# Mutating a nanobody against a bacterial monooxygenase

The target was the antibiotic biosynthesis monooxygenase of Sinomicrobium weinanense.

Target sequence: MKPKIVMQSVYVIAAMLFFLSQKGFSQLKSENMNTNHSLEVIRYTIPKSQHKNFEQAYSEAGKHLQSSAYCLGYNIVHGDEDPDNYIVFIQWTSADEHLNGFRKSPEFTPFLNLVRPFYNNIQEMKHYNPTTIQWTKE

Starting nanobody, numbered sequentially along the chain: QVQLQESGGGLVQAGGSLRLSCAASGTSKIVKVMGWYRQAPGKERELVAGIDLMGITEYADSVKSRFTISRDNAKNTVYLQMNSLKPEDTAVYYCAAAKSINSATLYWGQGTQVTVSS

Predicted complex (target, then binder):
């Protein structure tokens, strides 16, 4: 529920700074409302002894996502009821651009090398089509 | 236990094309590595192509540029597009899968015959 809120919070802060700096808000909103975007959801089971290493790897891997023209945001959570259950959310400009753009870009190999040690921990990896249904409390 | 079901084999003239498919069942989890091996009469089984869950591929030199491996992770299904087929490609083609990239255990299909006539 809250992964898009982290992305929206970043855009809200940037929009507020734009307002204070006389920048337009409508440009940022229109970019965030594109329903052709794709949400990748990767579910991992990470043993407790590896939680720190997993989070460090994704912290570093996130830098390569930030550099990509195809990644619009990411966040990572793990379960309250099952703390070993991690979910990685990555918003892409489209599923096609993820699979045929990012995976063929110079950012892919350094990203892959950081996350590859956890391949055997992946349980599911799927793309989702966002709807227009979203709301964030200020 | 993982079960593999191949389809798409058959008889084709040299220069023709075939598309093999293999679906994995008996698991709800993404299969980490899938691929194709082949065995011609009197020869040892050899790797043809392999693909991991991130789309990284490996090909035997003899099929590079003519064969393309792909997968659908949601269906745990692997495909082999075979173009410009030669009589030397005649073999039983076996689907193979591993649940882990560091597992010594491979799961095998029953095989599908591909025959390329001159």
């Amino acid at each position: 529920m809250k992964p898009k809120i982290v992305m929206q919070s970043v855009y809200v802060i940037a929009a507020m700074l734009f307002f204070l700096s006389q920048k337009g808000f409508s440009q940022l909103k229109s970019e965030n409302m594109n329903t052709n975007h794709s949400l990748e959801v990767i579910r991992y089971t990470i043993p407790k002894s590896q939680h720190k290493n997993f989070e460090q790897a994704y912290s570093e891997a996130g830098k390569h996502l930030q550099s990509s023209a195809y990644c619009l945001g990411y966040n990572i959570v793990h379960g309250d009821e099952d703390p070993d259950n991690y979910i990685v959310f990555i918003q892409w400009t489209s599923a096609d651009e993820h699979l045929n753009g990012f995976r063929k870009s110079p950012e892919f190999t350094p990203f892959l090398n950081l996350v590859r040690p956890f391949y055997n921990n992946i349980q599911e990896m799927k793309h989702y089509n966002p709807t227009t249904i979203q709301w964030t409390k200020e | 236990q993982v079960q593999l079901q191949e389809s798409g084999g058959g008889l084709v003239q040299a220069g023709g094309s075939l598309r093999l498919s293999c679906a994995a069942s008996g698991t709800s989890k993404i299969v980490k590595v899938m691929g194709w091996y082949r065995q011609a009469p009197g020869k040892e089984r050899e790797l043809v192509a392999g693909i991991d869950l991130m789309g990284i591929t490996e090909y035997a030199d003899s099929v590079k540029s003519r064969f393309t491996i792909s997968r659908d992770n949601a269906k745990n299904t692997v495909y082999l597009q075979m173009n410009s087929l030669k009589p030397e490609d005649t073999a039983v083609y076996y689907c193979a899968a591993a649940k882990s990239i560091n597992s010594a255990t491979l799961y095998w299909g029953q095989g599908t015959q591909v025959t390329v006539s001159s």

All structures and binding outcomes here were predicted by computer, and none was measured experimentally.

## The loops facing target Tyr119, Asn120 and Ile122

Trial 1 introduced Lys32→Glu in CDR1 and Asn102→Arg in CDR3. Lys32 had rested against target Asn120 and Ile122 and hydrogen-bonded to the Ile122 backbone, while Asn102 only grazed target Asn120. The variant was a poorer predicted binder than the starting design, which remained the current lead. It could not be placed reliably on the target. Glutamate cannot donate a hydrogen bond as lysine does, a plausible cause, although the arginine may have contributed.

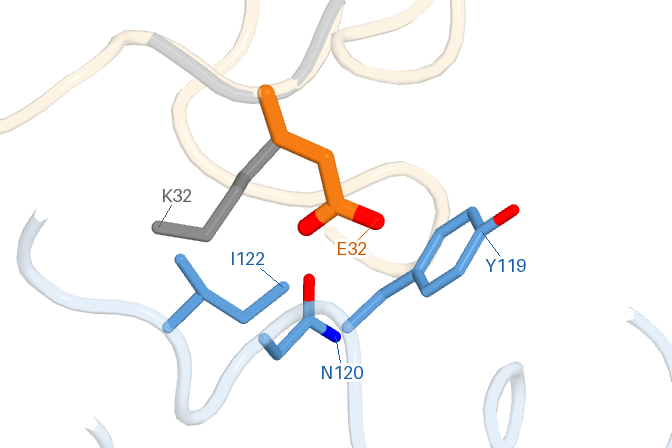
Lys32→Glu overlaid on the earlier pose near Tyr119, Asn120 and Ile122, with the old side chain gray, the new one orange and target residues blue. Each close-up shows one of several predicted models, with close polar atoms joined by dashes; the discussion ignores those that don't recur across predictions.

Trial 2 paired Leu53→Phe in CDR2 with Ile101→Gln. The leucine had lain against target Tyr119 and Ile122. The isoleucine had contacted target Tyr119 and Asn120, with a hydrogen bond from its backbone to Asn120. The predicted effect was negative, and no dependable binding mode emerged. A rigid ring may have crowded the leucine's site, or glutamine may have covered the tyrosine less well.

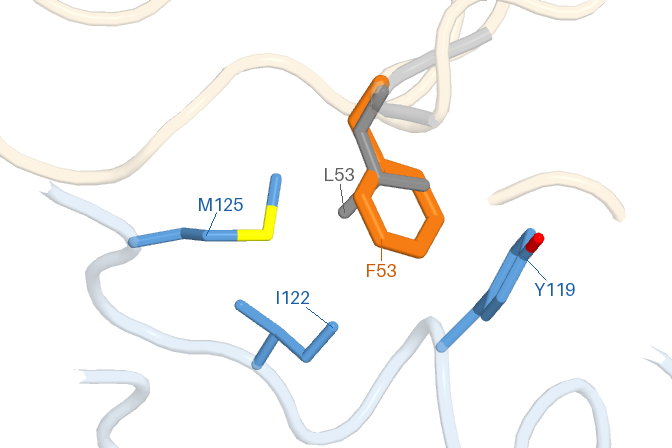
Leu53→Phe overlaid on the earlier pose, beside target Tyr119, Ile122 and Met125.

In trial 3, Lys32→Asn and Ile101→Ser altered both of the side chains flanking target Asn120. Together they were predicted to be deleterious, leaving the nanobody's position uncertain. Both replacements are short and polar, so asparagine may not have reached the target backbone, and serine offered little surface to target Tyr119.

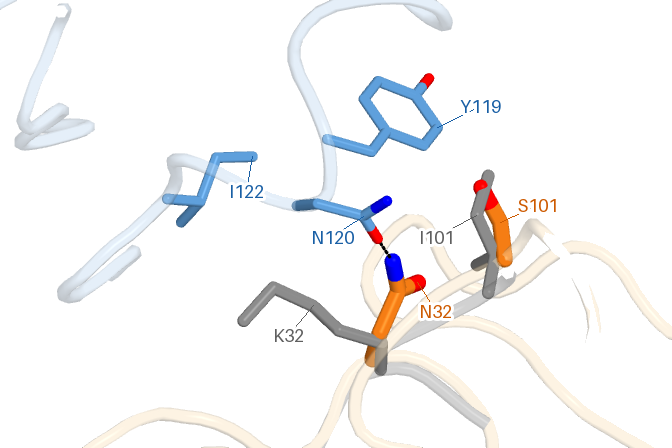
Lys32→Asn and Ile101→Ser with target Tyr119, Asn120 and Ile122.

Trial 4 made Asp52→Thr and Ile56→Val in CDR2. Asp52 had been at the fringe of target Arg116 and Tyr119, and Ile56 had leaned on the helical target residue Leu112. This gave a poorer predicted binder with no trustworthy pose. Removing a negative charge near the arginine could have been costly, as could shortening the side chain facing the leucine.

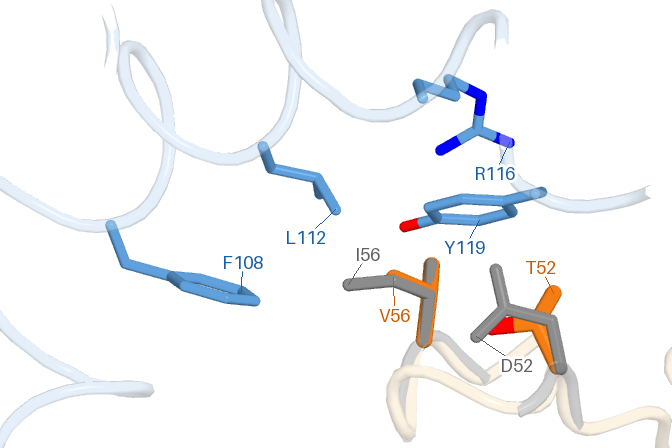
Ile56→Val and Asp52→Thr overlaid on the earlier pose, near target Phe108, Leu112, Arg116 and Tyr119.

Trial 5 placed rings on either side of target Asn120, with Lys32→His and Ile101→Phe replacing the residues that had also touched target Ile122 and Tyr119, respectively. The pair was predicted to be deleterious, and the arrangement of the complex was unresolved. Histidine lacks lysine's reach and flexibility, and phenylalanine may have been too bulky.

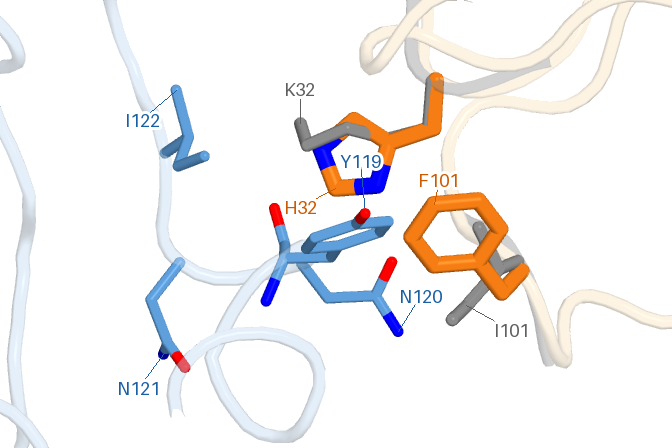
Lys32→His and Ile101→Phe overlaid on the earlier pose, facing target Tyr119, Asn120, Asn121 and Ile122.

## Positions around target Arg103, Leu112 and Met125

Trial 6 combined Ile30→Ser in CDR1 with Gly55→Tyr in CDR2. Ile30 had nestled against target Ile122 and Met125, whereas Gly55 merely brushed target Arg103. The predicted effect was negative, with no credible placement of the nanobody. Serine presumably gave up hydrophobic contact, and tyrosine added bulk where there had been no side chain.

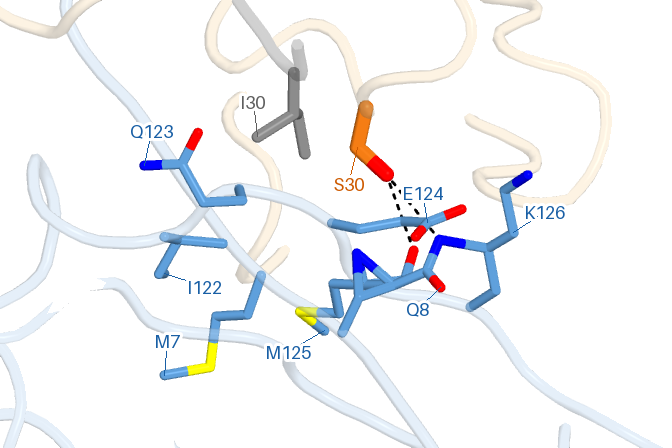
Ile30→Ser with the target segment from Ile122 to Lys126, and Met7 and Gln8.

Trial 7 tested Gly55→Ala alone, adding just a methyl group at the position that skirted target Arg103. The result was a poorer predicted binder whose pose was unreliable. So faint a contact does not explain this. Glycine can adopt backbone angles that strain other residues, and the CDR2 turn may have depended on that freedom.

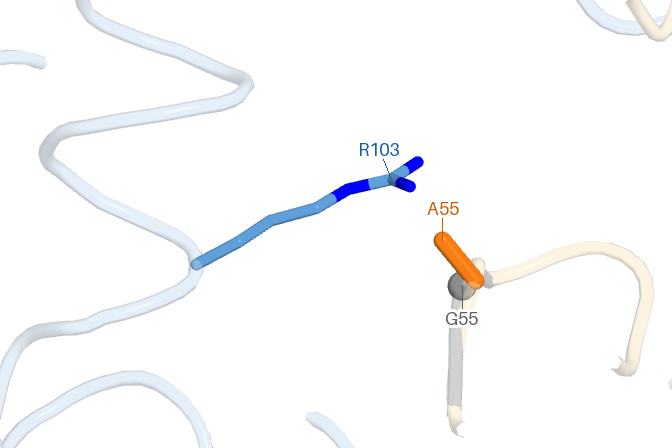
Gly55→Ala overlaid on the earlier pose, next to target Arg103.

Trial 8 made the single mutation Lys99→Phe, at a CDR3 residue with no consistent target contact. It was predicted to be beneficial, and the variant became the current lead. Phe99 made no consistent contact either, but the pose shifted: binder Asp52 settled against target Tyr119, and the backbone of binder Leu53 hydrogen-bonded to target Arg103. The benefit was probably indirect, perhaps arising from a change in loop shape or the removal of a positive charge.

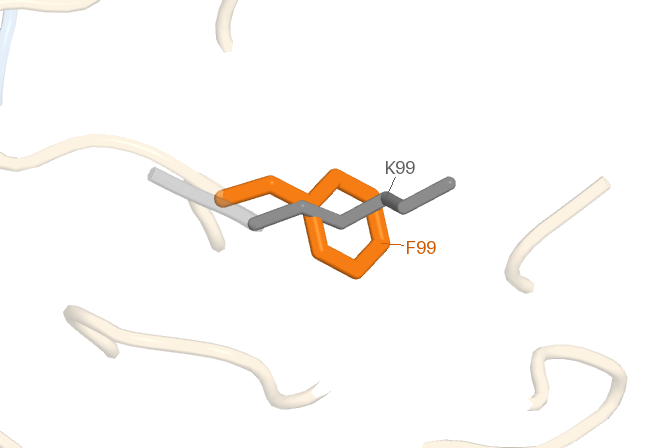
Lys99→Phe with the old binder overlaid on the new pose and no target residue near enough to draw.

Trial 9 added Ile30→Val and Ile56→Glu. In the current lead, Ile30 touched target Glu124 and Met125, and Ile56 touched target Phe108 and Leu112. The variant was a better predicted binder, and both mutations were carried forward. The pose moved again, with Val30 lying along the target strand at Gln123 and Glu124 and binder Asp52 leaving target Tyr119. Glu56 retained contact with Leu112 and formed a salt bridge to target Arg116. Glutamate suits such a boundary, since its methylene groups can cover a leucine while its carboxylate reaches an arginine. That was a likely source of the gain, although the valine's share was not isolated.

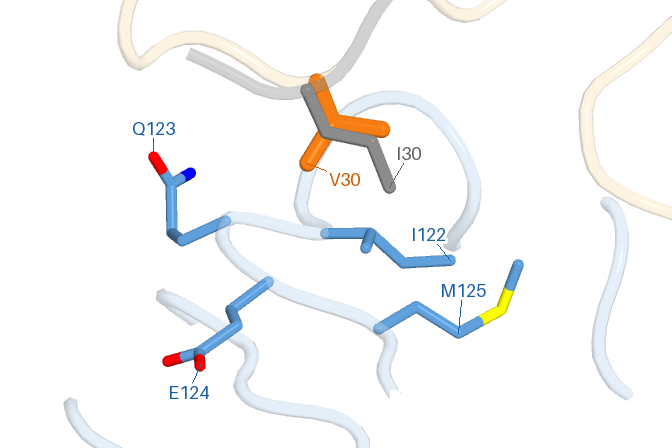
Ile30→Val alongside target Ile122, Gln123, Glu124 and Met125.

## The hydrophobic patch and its neighboring strand

Trial 10 introduced Met54→Lys and Ile101→Val. Met54 had sat among target Leu112, Tyr119 and Met125, its backbone hydrogen-bonded to target Arg103. Ile101 had covered target Tyr119 and made a backbone hydrogen bond to target Asn120. The predicted effect was strongly negative, and no convincing complex was obtained. Putting a positive charge into a hydrophobic patch bordered by arginines seems the likelier cause, but the smaller valine may also have mattered.

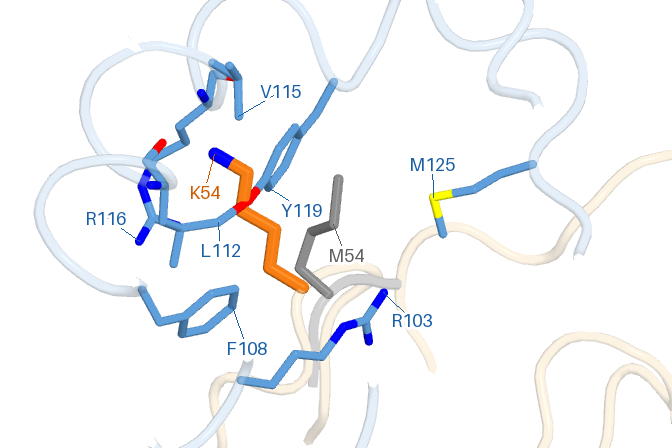
Met54→Lys overlaid on the earlier pose, amid target Arg103, Phe108, Leu112, Val115, Arg116, Tyr119 and Met125.

Trial 11 brought together Lys32→Trp and Gly55→Asp. The lysine now spanned target Tyr119, Asn120 and Ile122, keeping its hydrogen bond, and the glycine still lay at the edge of target Arg103. This was a far poorer predicted binder, without a well-defined pose. Tryptophan probably could not reproduce the lysine's slender fit. Aspartate might have complemented Arg103, but it removed the glycine that trial 7 suggested was important.

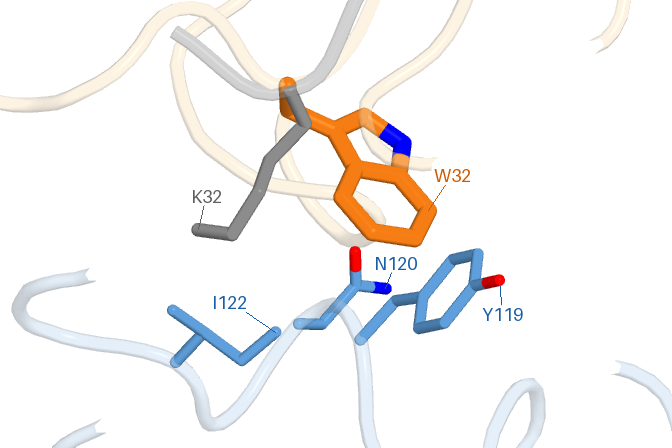
Lys32→Trp overlaid on the earlier pose, against target Tyr119, Asn120 and Ile122.

In trial 12, Val30→Gln replaced the side chain resting on target Gln123 and Glu124, and Ile101→Thr replaced one resting on target Tyr119. The combination was predicted to be deleterious. Gln30 contacted target Ile122 and Gln123 and hydrogen-bonded to the backbone of target Met125. Thr101 kept the isoleucine's contacts and added a side-chain hydrogen bond to target Asn120. These contacts do not account for the decline. Polar groups must shed water to bind, however, and the new bonds may not have repaid that cost.

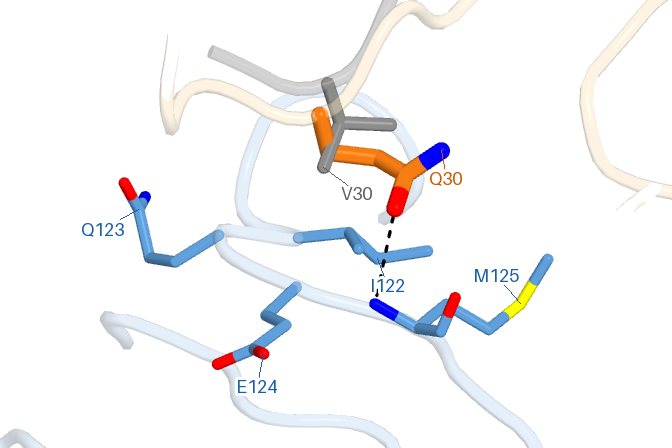
Val30→Gln beside target Ile122, Gln123, Glu124 and Met125.

## The charged rim at target Arg116 and the region of Asn120

Trial 13 combined Lys32→Tyr with the reversion Glu56→Ile. Lys32 had been hydrogen-bonded to the backbone of target Ile122, and Glu56 had touched target Leu112 while pairing with target Arg116. The mutations were predicted to be strongly deleterious, and the binding mode became indeterminate. Isoleucine cannot form the salt bridge, and tyrosine may have fitted the lysine's site badly, so the variant may have lost anchors in both CDR1 and CDR2.

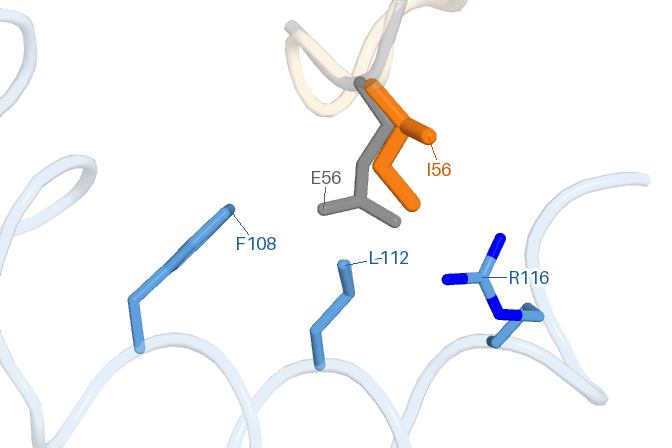
Glu56→Ile overlaid on the earlier pose, near target Phe108, Leu112 and Arg116.

Trial 14 made Asp52→Glu and Ser100→Arg. Asp52 had only just reached target Arg116 and Tyr119, while Ser100 in CDR3 had hydrogen-bonded to target Asn120. The predicted effect was positive, and this variant took over as the current lead. Glu52 formed a salt bridge with Arg116, and Arg100 lay against Asn120 without the serine's hydrogen bond. As the pose adjusted, binder Met54 gained contact with target Phe108 and Val115, binder Glu56 hydrogen-bonded to Tyr119, and binder Lys32 moved off Asn120. Glutamate's extra methylene probably brought the charge within reach of Arg116, though neither mutation was tested alone.

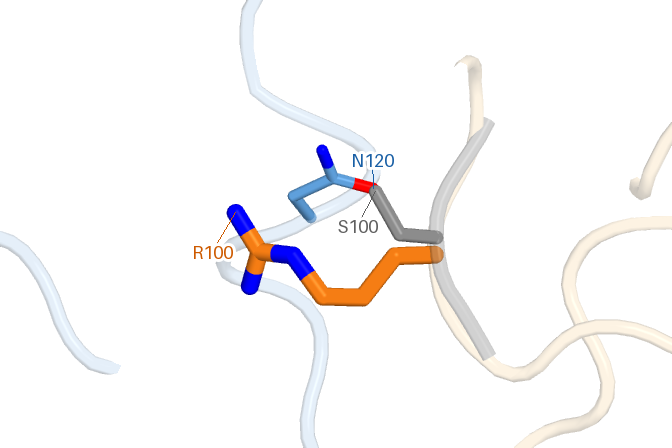
Ser100→Arg next to target Asn120.

Trial 15 tried Gly55→Arg with Glu56→Ile. Gly55 had made only glancing contact with target Arg103. Glu56 had touched target Leu112, paired with target Arg116 and hydrogen-bonded to target Tyr119. The variant was a much poorer predicted binder. Arg55 reached target Leu99 and Arg103, while Ile56 kept only Leu112. In the shifted pose, binder Lys32 regained target Asn120, but binder Leu53 lost Tyr119 and binder Met54 lost target Val115. Likely penalties included the missing polar bonds, the loss of glycine and the placement of one arginine against another.

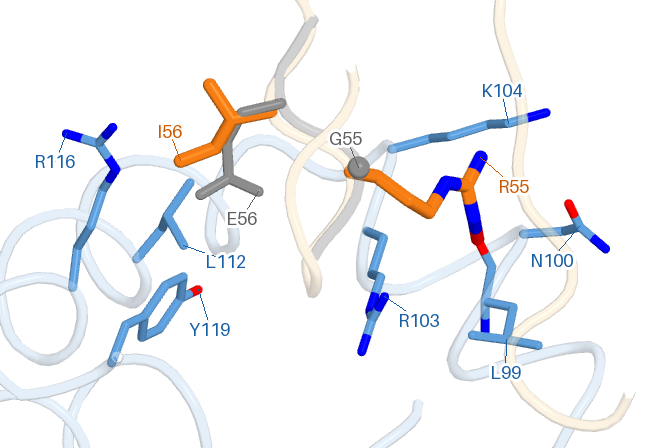
Glu56→Ile and Gly55→Arg with target Leu99, Arg103, Leu112, Arg116 and Tyr119 among the residues drawn.

Trial 16 introduced Lys32→Ile and Arg100→His. The lysine had contacted target Tyr119 and Ile122, hydrogen-bonding to the latter's backbone, and the arginine had rested on target Asn120. The predicted effect was negative. The pose shifted, and although His100 still met Asn120, Ile32 touched only Tyr119. The lost hydrogen bond was a plausible cause, but an effect of the histidine could not be excluded.

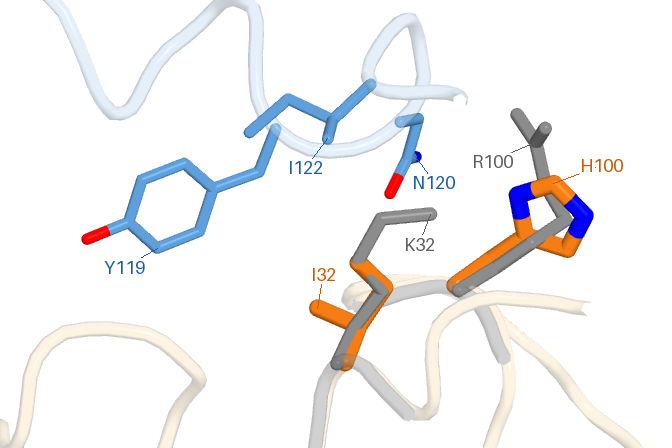
Lys32→Ile and Arg100→His with target Tyr119, Asn120 and Ile122.

## The interface as a whole

The best design was that of trial 14, carrying Ile30→Val, Asp52→Glu, Ile56→Glu, Lys99→Phe and Ser100→Arg. It was a far better predicted binder than the starting nanobody, although confidence in its interface was only moderate.

Final sequence: QVQLQESGGGLVQAGGSLRLSCAASGTSKVVKVMGWYRQAPGKERELVAGIELMGETEYADSVKSRFTISRDNAKNTVYLQMNSLKPEDTAVYYCAAAFRINSATLYWGQGTQVTVSS

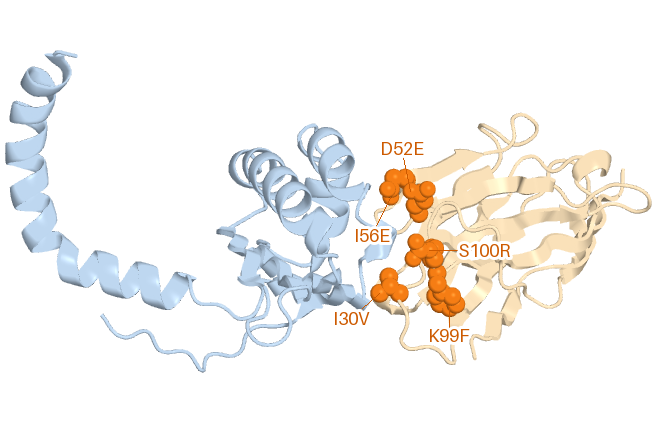
The final complex, with the target pale blue, the binder pale orange and side chains differing from the start shown as orange spheres.

The predictions favored a hydrophobic center with an acidic rim. Binder Met54 supplied a flexible nonpolar side chain to target Phe108, Leu112, Val115 and Tyr119, with binder Leu53 and Ile101 also covering the tyrosine. Glutamates at binder positions 52 and 56 had the length and charge to pair with target Arg116. Binder Lys32 provided a long hydrogen-bond donor for the backbone of target Ile122, and the backbone of binder Ile101 bonded to target Asn120. At the edges, the favored design had a small hydrophobic residue at position 30, arginine at 100 and phenylalanine at 99, the last apparently acting indirectly.

The predictions disfavored replacing binder Gly55, even with alanine. Variants that replaced Lys32 or Ile101, put a charge at position 54, returned Glu56 to isoleucine or made position 30 polar were also poorer predicted binders. Those changes were always made in pairs, so they are less certain guides than the result at the glycine.